Client: How does a minibinder grip a surface that is part greasy and part charged? On this KTSC domain-containing protein from Actinomycetes, the site combines phenylalanine, methionine and alanines with two arginines and a glutamine.

The target: MRRRAVESSSVRSVGWSDGTLELEYVNGYVYQYLDVPQPTFAALMAASSIGAYVNEHIKPYYDFRES

The starting binder: SLSRRERRILRRAMRAVERLRRYVAQEPGIDPGAERIANFMGRWLESLIEEYRRGEIGVREYIRELRDLDSLARNYLREVKAAVRAARRAAQ

The two are predicted to dock like this:
Amino acid sequence: MRRRAVESSSVRSVGWSDGTLELEYVNGYVYQYLDVPQPTFAALMAASSIGAYVNEHIKPYYDFRES
Amino acid sequence: SLSRRERRILRRAMRAVERLRRYVAQEPGIDPGAERIANFMGRWLESLIEEYRRGEIGVREYIRELRDLDSLARNYLREVKAAVRAARRAAQ
């Protein structure tokens, strides 16, 4: 899936396709979060702090794998 | 070059993003998050068109991304309109 650059101190780029949210962190690691609904992706992209949203609303609730 | 069907998909996605951006720009008291995502979708569309034009992505990926963007923009516009209508009813 294609990722797009975002303005964040911790996240370099974000992509979403068919329920899979892919985050590239500034340290180079890439993680896929599974079964993320489109409204949650929209909320992430609307957030004032993408990094804070990820820590508060993504990491605790969605299974993930390293890409 | 794009087929007739593929050009329709591009035009549909462009219209969806434009409609969202226009609604967000003109609606009084719109939430700042709506502006952020509308701007993100505009940048996403511009980047996607440029990447295809430069040959960085193929037509299949281009069309898939345009459909995703179209769906996201249309769904989000529906949600933000519903939220504005609910807020107006609550204020009456």
């Amino acid at each position: 899936m294609r990722r797009r650059a975002v303005e964040s101190s911790s996240v370099r780029s974000v992509g979403w396709s068919d329920g899979t949210l892919e985050l590239e962190y500034v340290n180079g690691y890439v993680y896929q979060y599974l079964d993320v609904p489109q409204p949650t992706f929209a909320a992430l992209m609307a957030a004032s702090s993408i990094g804070a949203y990820v820590n508060e609303h993504i990491k605790p609730y969605y299974d993930f794998r390293e890409s | 070059s794009l087929s007739r069907r593929e050009r329709r998909i591009l035009r549909r996605a462009m219209r969806a993003v434009e409609r969202l951006r226009r609604y967000v720009a003109q609606e009084p008291g719109i939430d700042p998050g709506a502006e952020r995502i509308a701007n993100f979708m505009g940048r996403w569309l511009e980047s996607l068109i440029e990447e295809y034009r430069r040959g960085e992505i193929g037509v299949r990926e281009y069309i898939r991304e345009l459909r995703d963007l179209d769906s996201l923009a249309r769904n989000y516009l529906r949600e933000v309109k519903a939220a504005v209508r609910a807020a107006r009813r609550a204020a009456q």

Consultant: It has to cover nonpolar surface while giving polar groups partners to replace the water they lose. Here the binder's second and third helices meet the target's helical Q38, F41, A42, M45 and A46, and its loop residues R2 and R4. All structures and binding effects are computed with a model, not measured. Each variant is made from the best design so far, the template.

Client: What does F40Y do in the binder's second helix?

Consultant: It ranks worse. F40 rests against target R4 and M45, whereas the tyrosine variant cannot be placed with confidence. The added hydroxyl may be awkward to bury there.

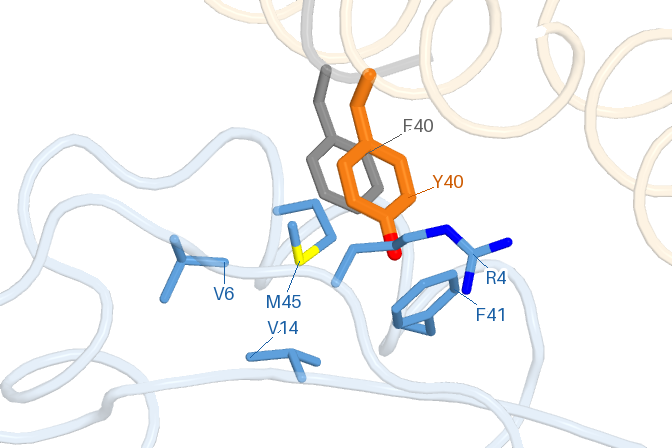
F40Y with target R4, V6, V14, F41 and M45, the old side chain in gray, the new in orange and target residues in blue. Throughout, dashed lines are the polar contacts of just the one model drawn; some don't hold up in repeat predictions, and the text doesn't count them.

Client: And E61Q, in the third helix?

Consultant: Predicted binding is stronger, and this becomes the template. E61 lies against target R2, which the neutral glutamine only grazes. Meanwhile binder E51 gains packing against that arginine, and binder E65 forms a salt bridge with target R4. The benefit may come through these neighbors.

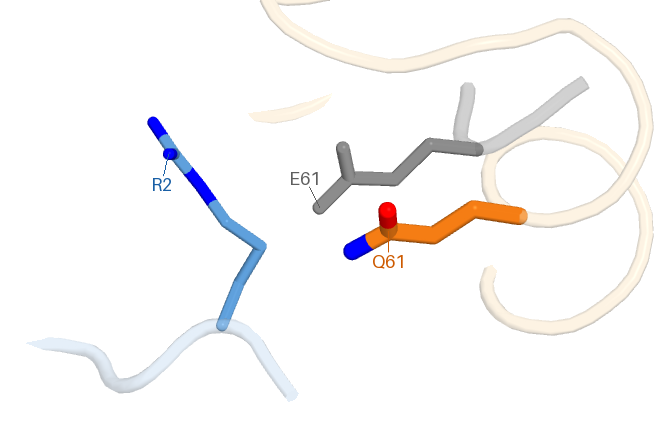
E61Q beside target R2.

Client: How about D68S, further along that helix?

Consultant: That variant ranks far worse. D68 only brushes target W16, S17, D18 and Q38, yet serine leaves no reliable binding arrangement. Such faint contacts don't explain the loss.

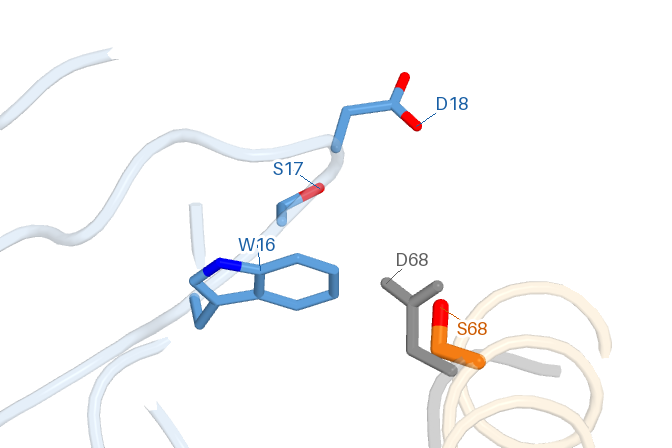
D68S with target W16, S17 and D18.

Client: What happens with S71V, also in the third helix?

Consultant: It underperforms badly in silico. S71 hydrogen-bonds to target Q38, and with valine the binder's placement is uncertain. Valine is branched and has no hydroxyl, so crowding or the missing bond could be responsible.

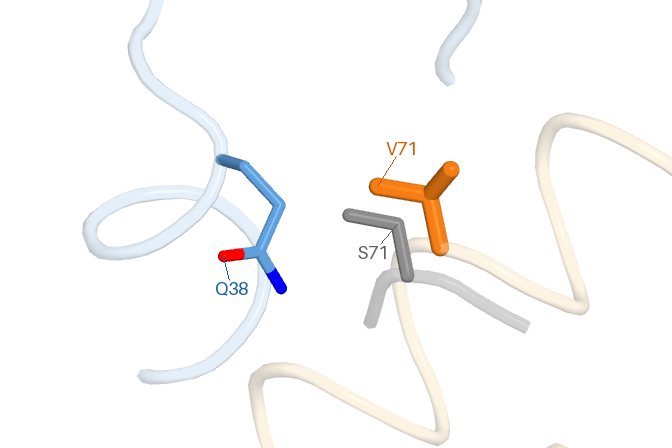
S71V next to target Q38.

Client: Back in the second helix, how does R36D fare?

Consultant: Predicted binding is much weaker. R36 hydrogen-bonds to the backbone of target A46 and A47 and leans on target S48. The aspartate variant has no dependable pose, plausibly because a short acid cannot donate hydrogen bonds to backbone carbonyls.

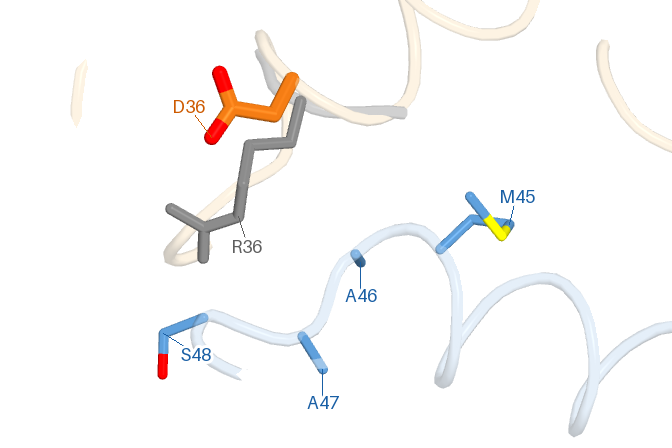
R36D, laid onto the earlier design's pose, with target M45, A46, A47 and S48.

Client: And W44H, in the same helix?

Consultant: It ranks far worse than the template. W44 lies against both R4 and F41 of the target, while histidine gives no convincing complex. Its smaller, more polar ring probably cannot cover the same surface.

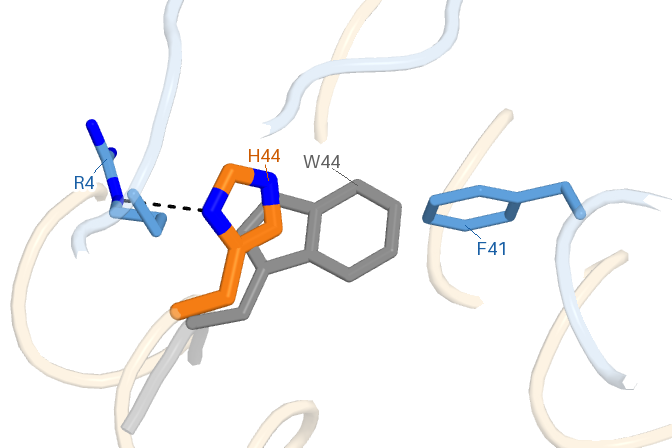
W44H with target R4 and F41.

Client: What does S71G give?

Consultant: Much weaker predicted binding, with no trustworthy pose. Glycine removes the hydroxyl that bonds to target Q38 without adding bulk. The lost hydrogen bond is thus the simplest explanation for both substitutions here, although glycine and valine are also poor helix formers.

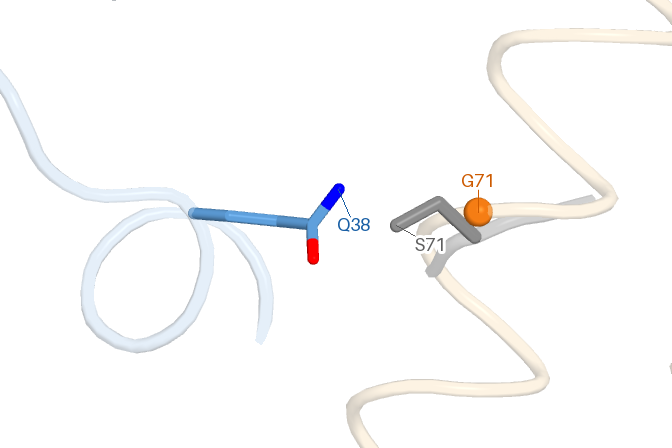
S71G beside target Q38.

Client: How does R36M compare with the template?

Consultant: It underperforms by a wide margin in silico. Methionine is long and flexible, but cannot replace arginine's hydrogen bonds to the backbone of target A46 and A47, and the binding arrangement is unresolved. This suggests that aspartate's negative charge is not the whole problem.

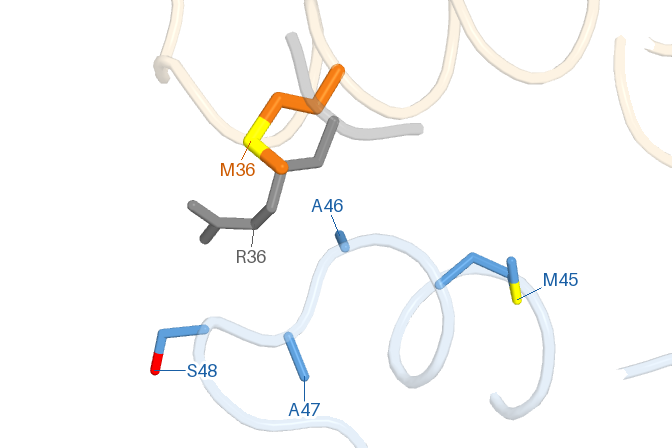
R36M with target M45, A46, A47 and S48.

Client: What about its neighbor, I37L?

Consultant: This ranks better and is carried forward alongside E61Q. Both isoleucine and leucine nestle against target A42, M45 and A46, so the partners alone don't explain the gain. Leucine branches further from the backbone, which may suit this nonpolar patch, and it generally favors helices more.

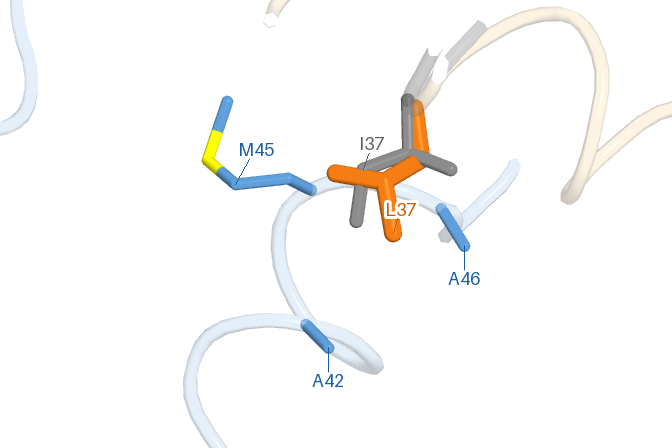
I37L against target A42, M45 and A46.

Client: And G33A, a turn earlier in the second helix?

Consultant: Predicted binding is far weaker. G33 hardly meets target A46. Alanine does press against it, but binder S47 loses its hydrogen bond to target R4. Perhaps the added methyl shifts the helix, so a new local contact costs a more distant one.

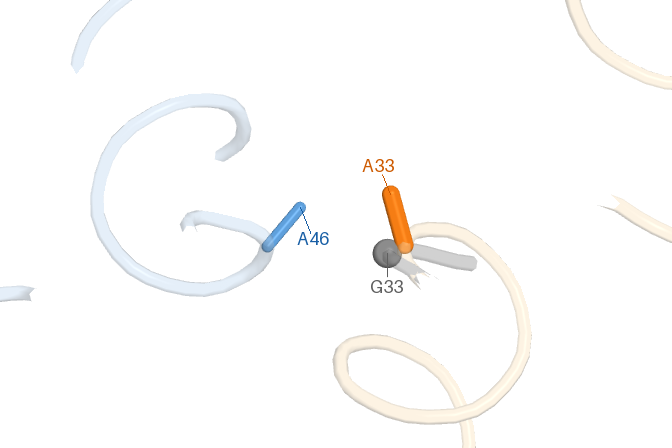
G33A next to target A46.

Client: What does R36M do now that the template carries L37?

Consultant: It again ranks far worse. Arginine bonds to the backbone of target A46 and A47 and rests on target A47 and S48, while methionine merely skims target A47. That supports the inference that this position needs a long hydrogen-bond donor.

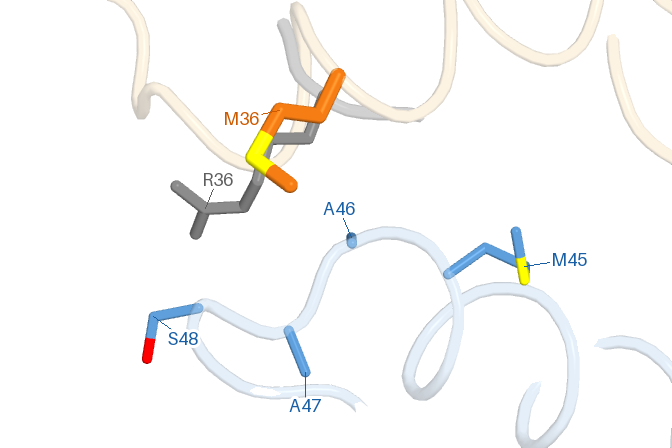
R36M beside target M45, A46, A47 and S48.

Client: How does Y76M turn out, in the third helix?

Consultant: The variant underperforms in silico. Y76 lightly touches target A42 and A46, and methionine keeps only the faint contact with the former. The ring may help support the interface's edge, but these contacts offer little explanation.

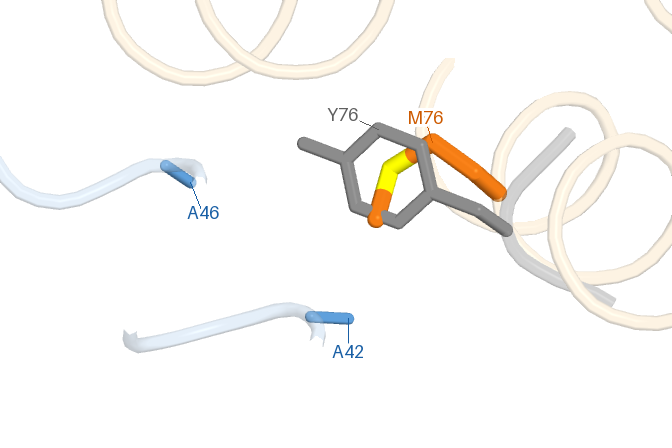
Y76M with target A42 and A46.

Client: What about S47E, in the second helix?

Consultant: Predicted binding is much stronger, and the substitution joins the template. Serine's hydrogen bond to target R4 gives way to a salt bridge, with the glutamate also lying along that arginine. Its extra reach and complementary charge probably both contribute.

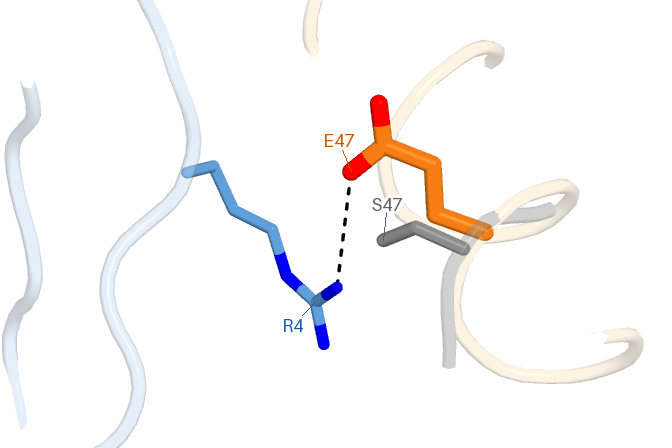
S47E beside target R4.

Client: And L48A, next door on the binder?

Consultant: It outperforms the template in silico and replaces it. Leucine and alanine alike scarcely reach target R4, but binder E65 now also settles against target R2. Removing bulk may let the binder's helices adjust, an indirect effect.

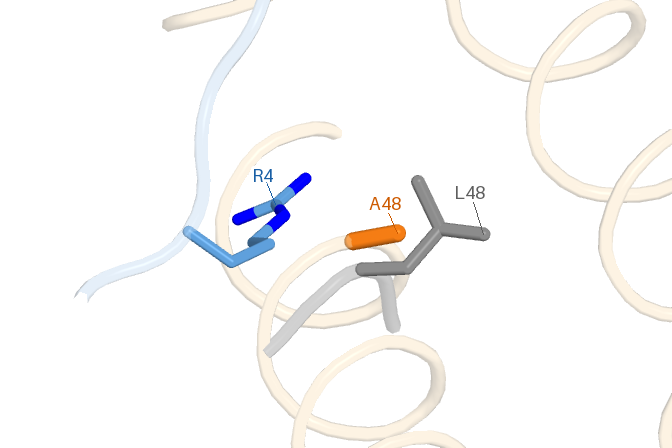
L48A near target R4.

Client: What is the result of W44F?

Consultant: It ranks far worse. Tryptophan spans target R4 and F41, whereas phenylalanine keeps only the arginine contact. Together with histidine's result, this suggests that a single aromatic ring is too small for the job.

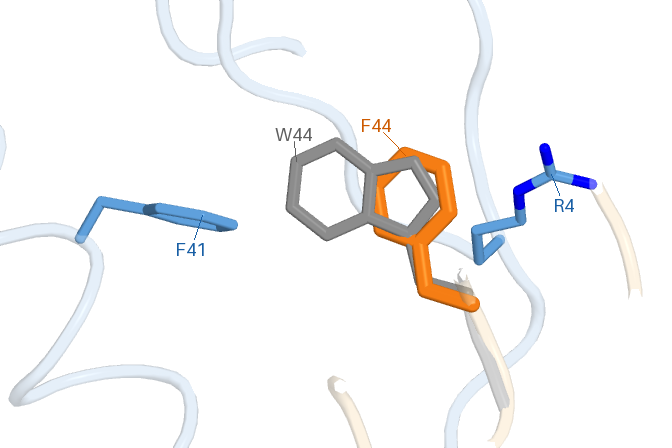
W44F with target R4 and F41.

Client: And E56D, in the loop between the second and third helices?

Consultant: Predicted binding is about the same, so the template keeps E56. Glutamate has only a glancing contact with target R2, and the aspartate variant makes a backbone hydrogen bond to it. An exposed bond may add little when water is an equally good partner.

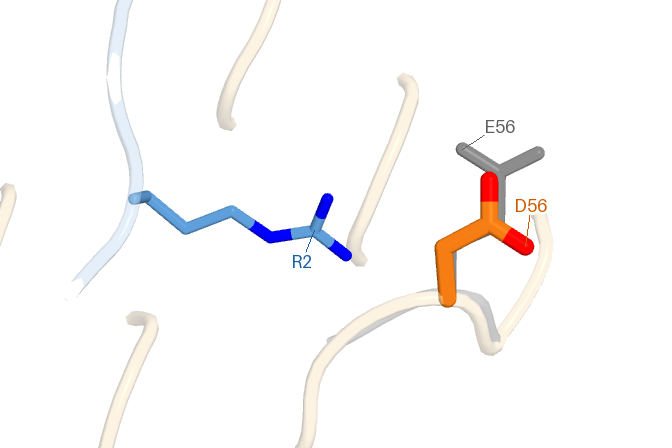
E56D beside target R2.

Client: Which design comes out best overall?

Consultant: The one carrying I37L+S47E+L48A+E61Q. It ranks far better than the start, and its interface is confidently predicted.

Its sequence: SLSRRERRILRRAMRAVERLRRYVAQEPGIDPGAERLANFMGRWLEEAIEEYRRGEIGVRQYIRELRDLDSLARNYLREVKAAVRAARRAAQ

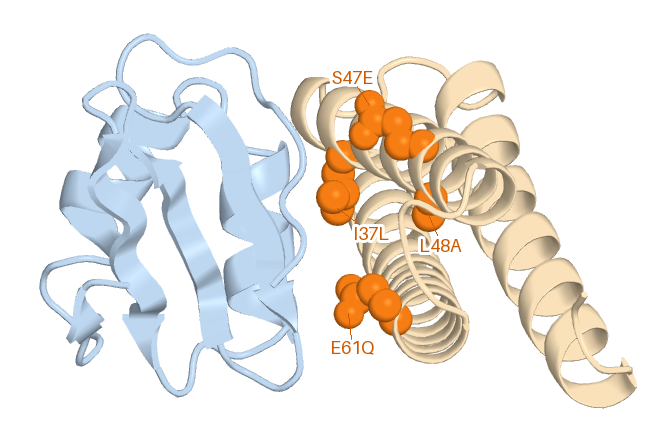
The whole final complex, with the target pale blue, the binder pale orange and side chains that differ from the start as orange spheres.

Client: So what does this target want from a binder?

Consultant: The predictions favor a nonpolar center flanked by well-matched polar groups. Binder L37 covers target A42 and A46, binder F40 meets target R4, F41 and M45, and binder L72 sits on target Q38, F41 and A42. At binder position 44, the favored side chain is tryptophan, broad enough to join target R4 and F41.

Around the target's arginines, they favor well-placed acids. Binder E47, E51 and E65 all form salt bridges with target R4, and E51 also pairs with target R2, against which binder I57 rests. Placement seems to matter more than total charge, since neutral glutamine is preferred at binder position 61. Hydrogen bonds complete the interface: binder R36 to the backbone of target A46 and A47, binder R43 to the backbone of target A5, and binder S71 and N75 to target Q38.

On the binder, the predictions argue against removing the hydrogen-bonding groups of R36 or S71, shrinking W44, or adding a hydroxyl to F40. They favor small residues at two positions, glycine at 33 and alanine at 48, and keeping D68 and Y76, since light contact with the target does not make a residue safe to replace.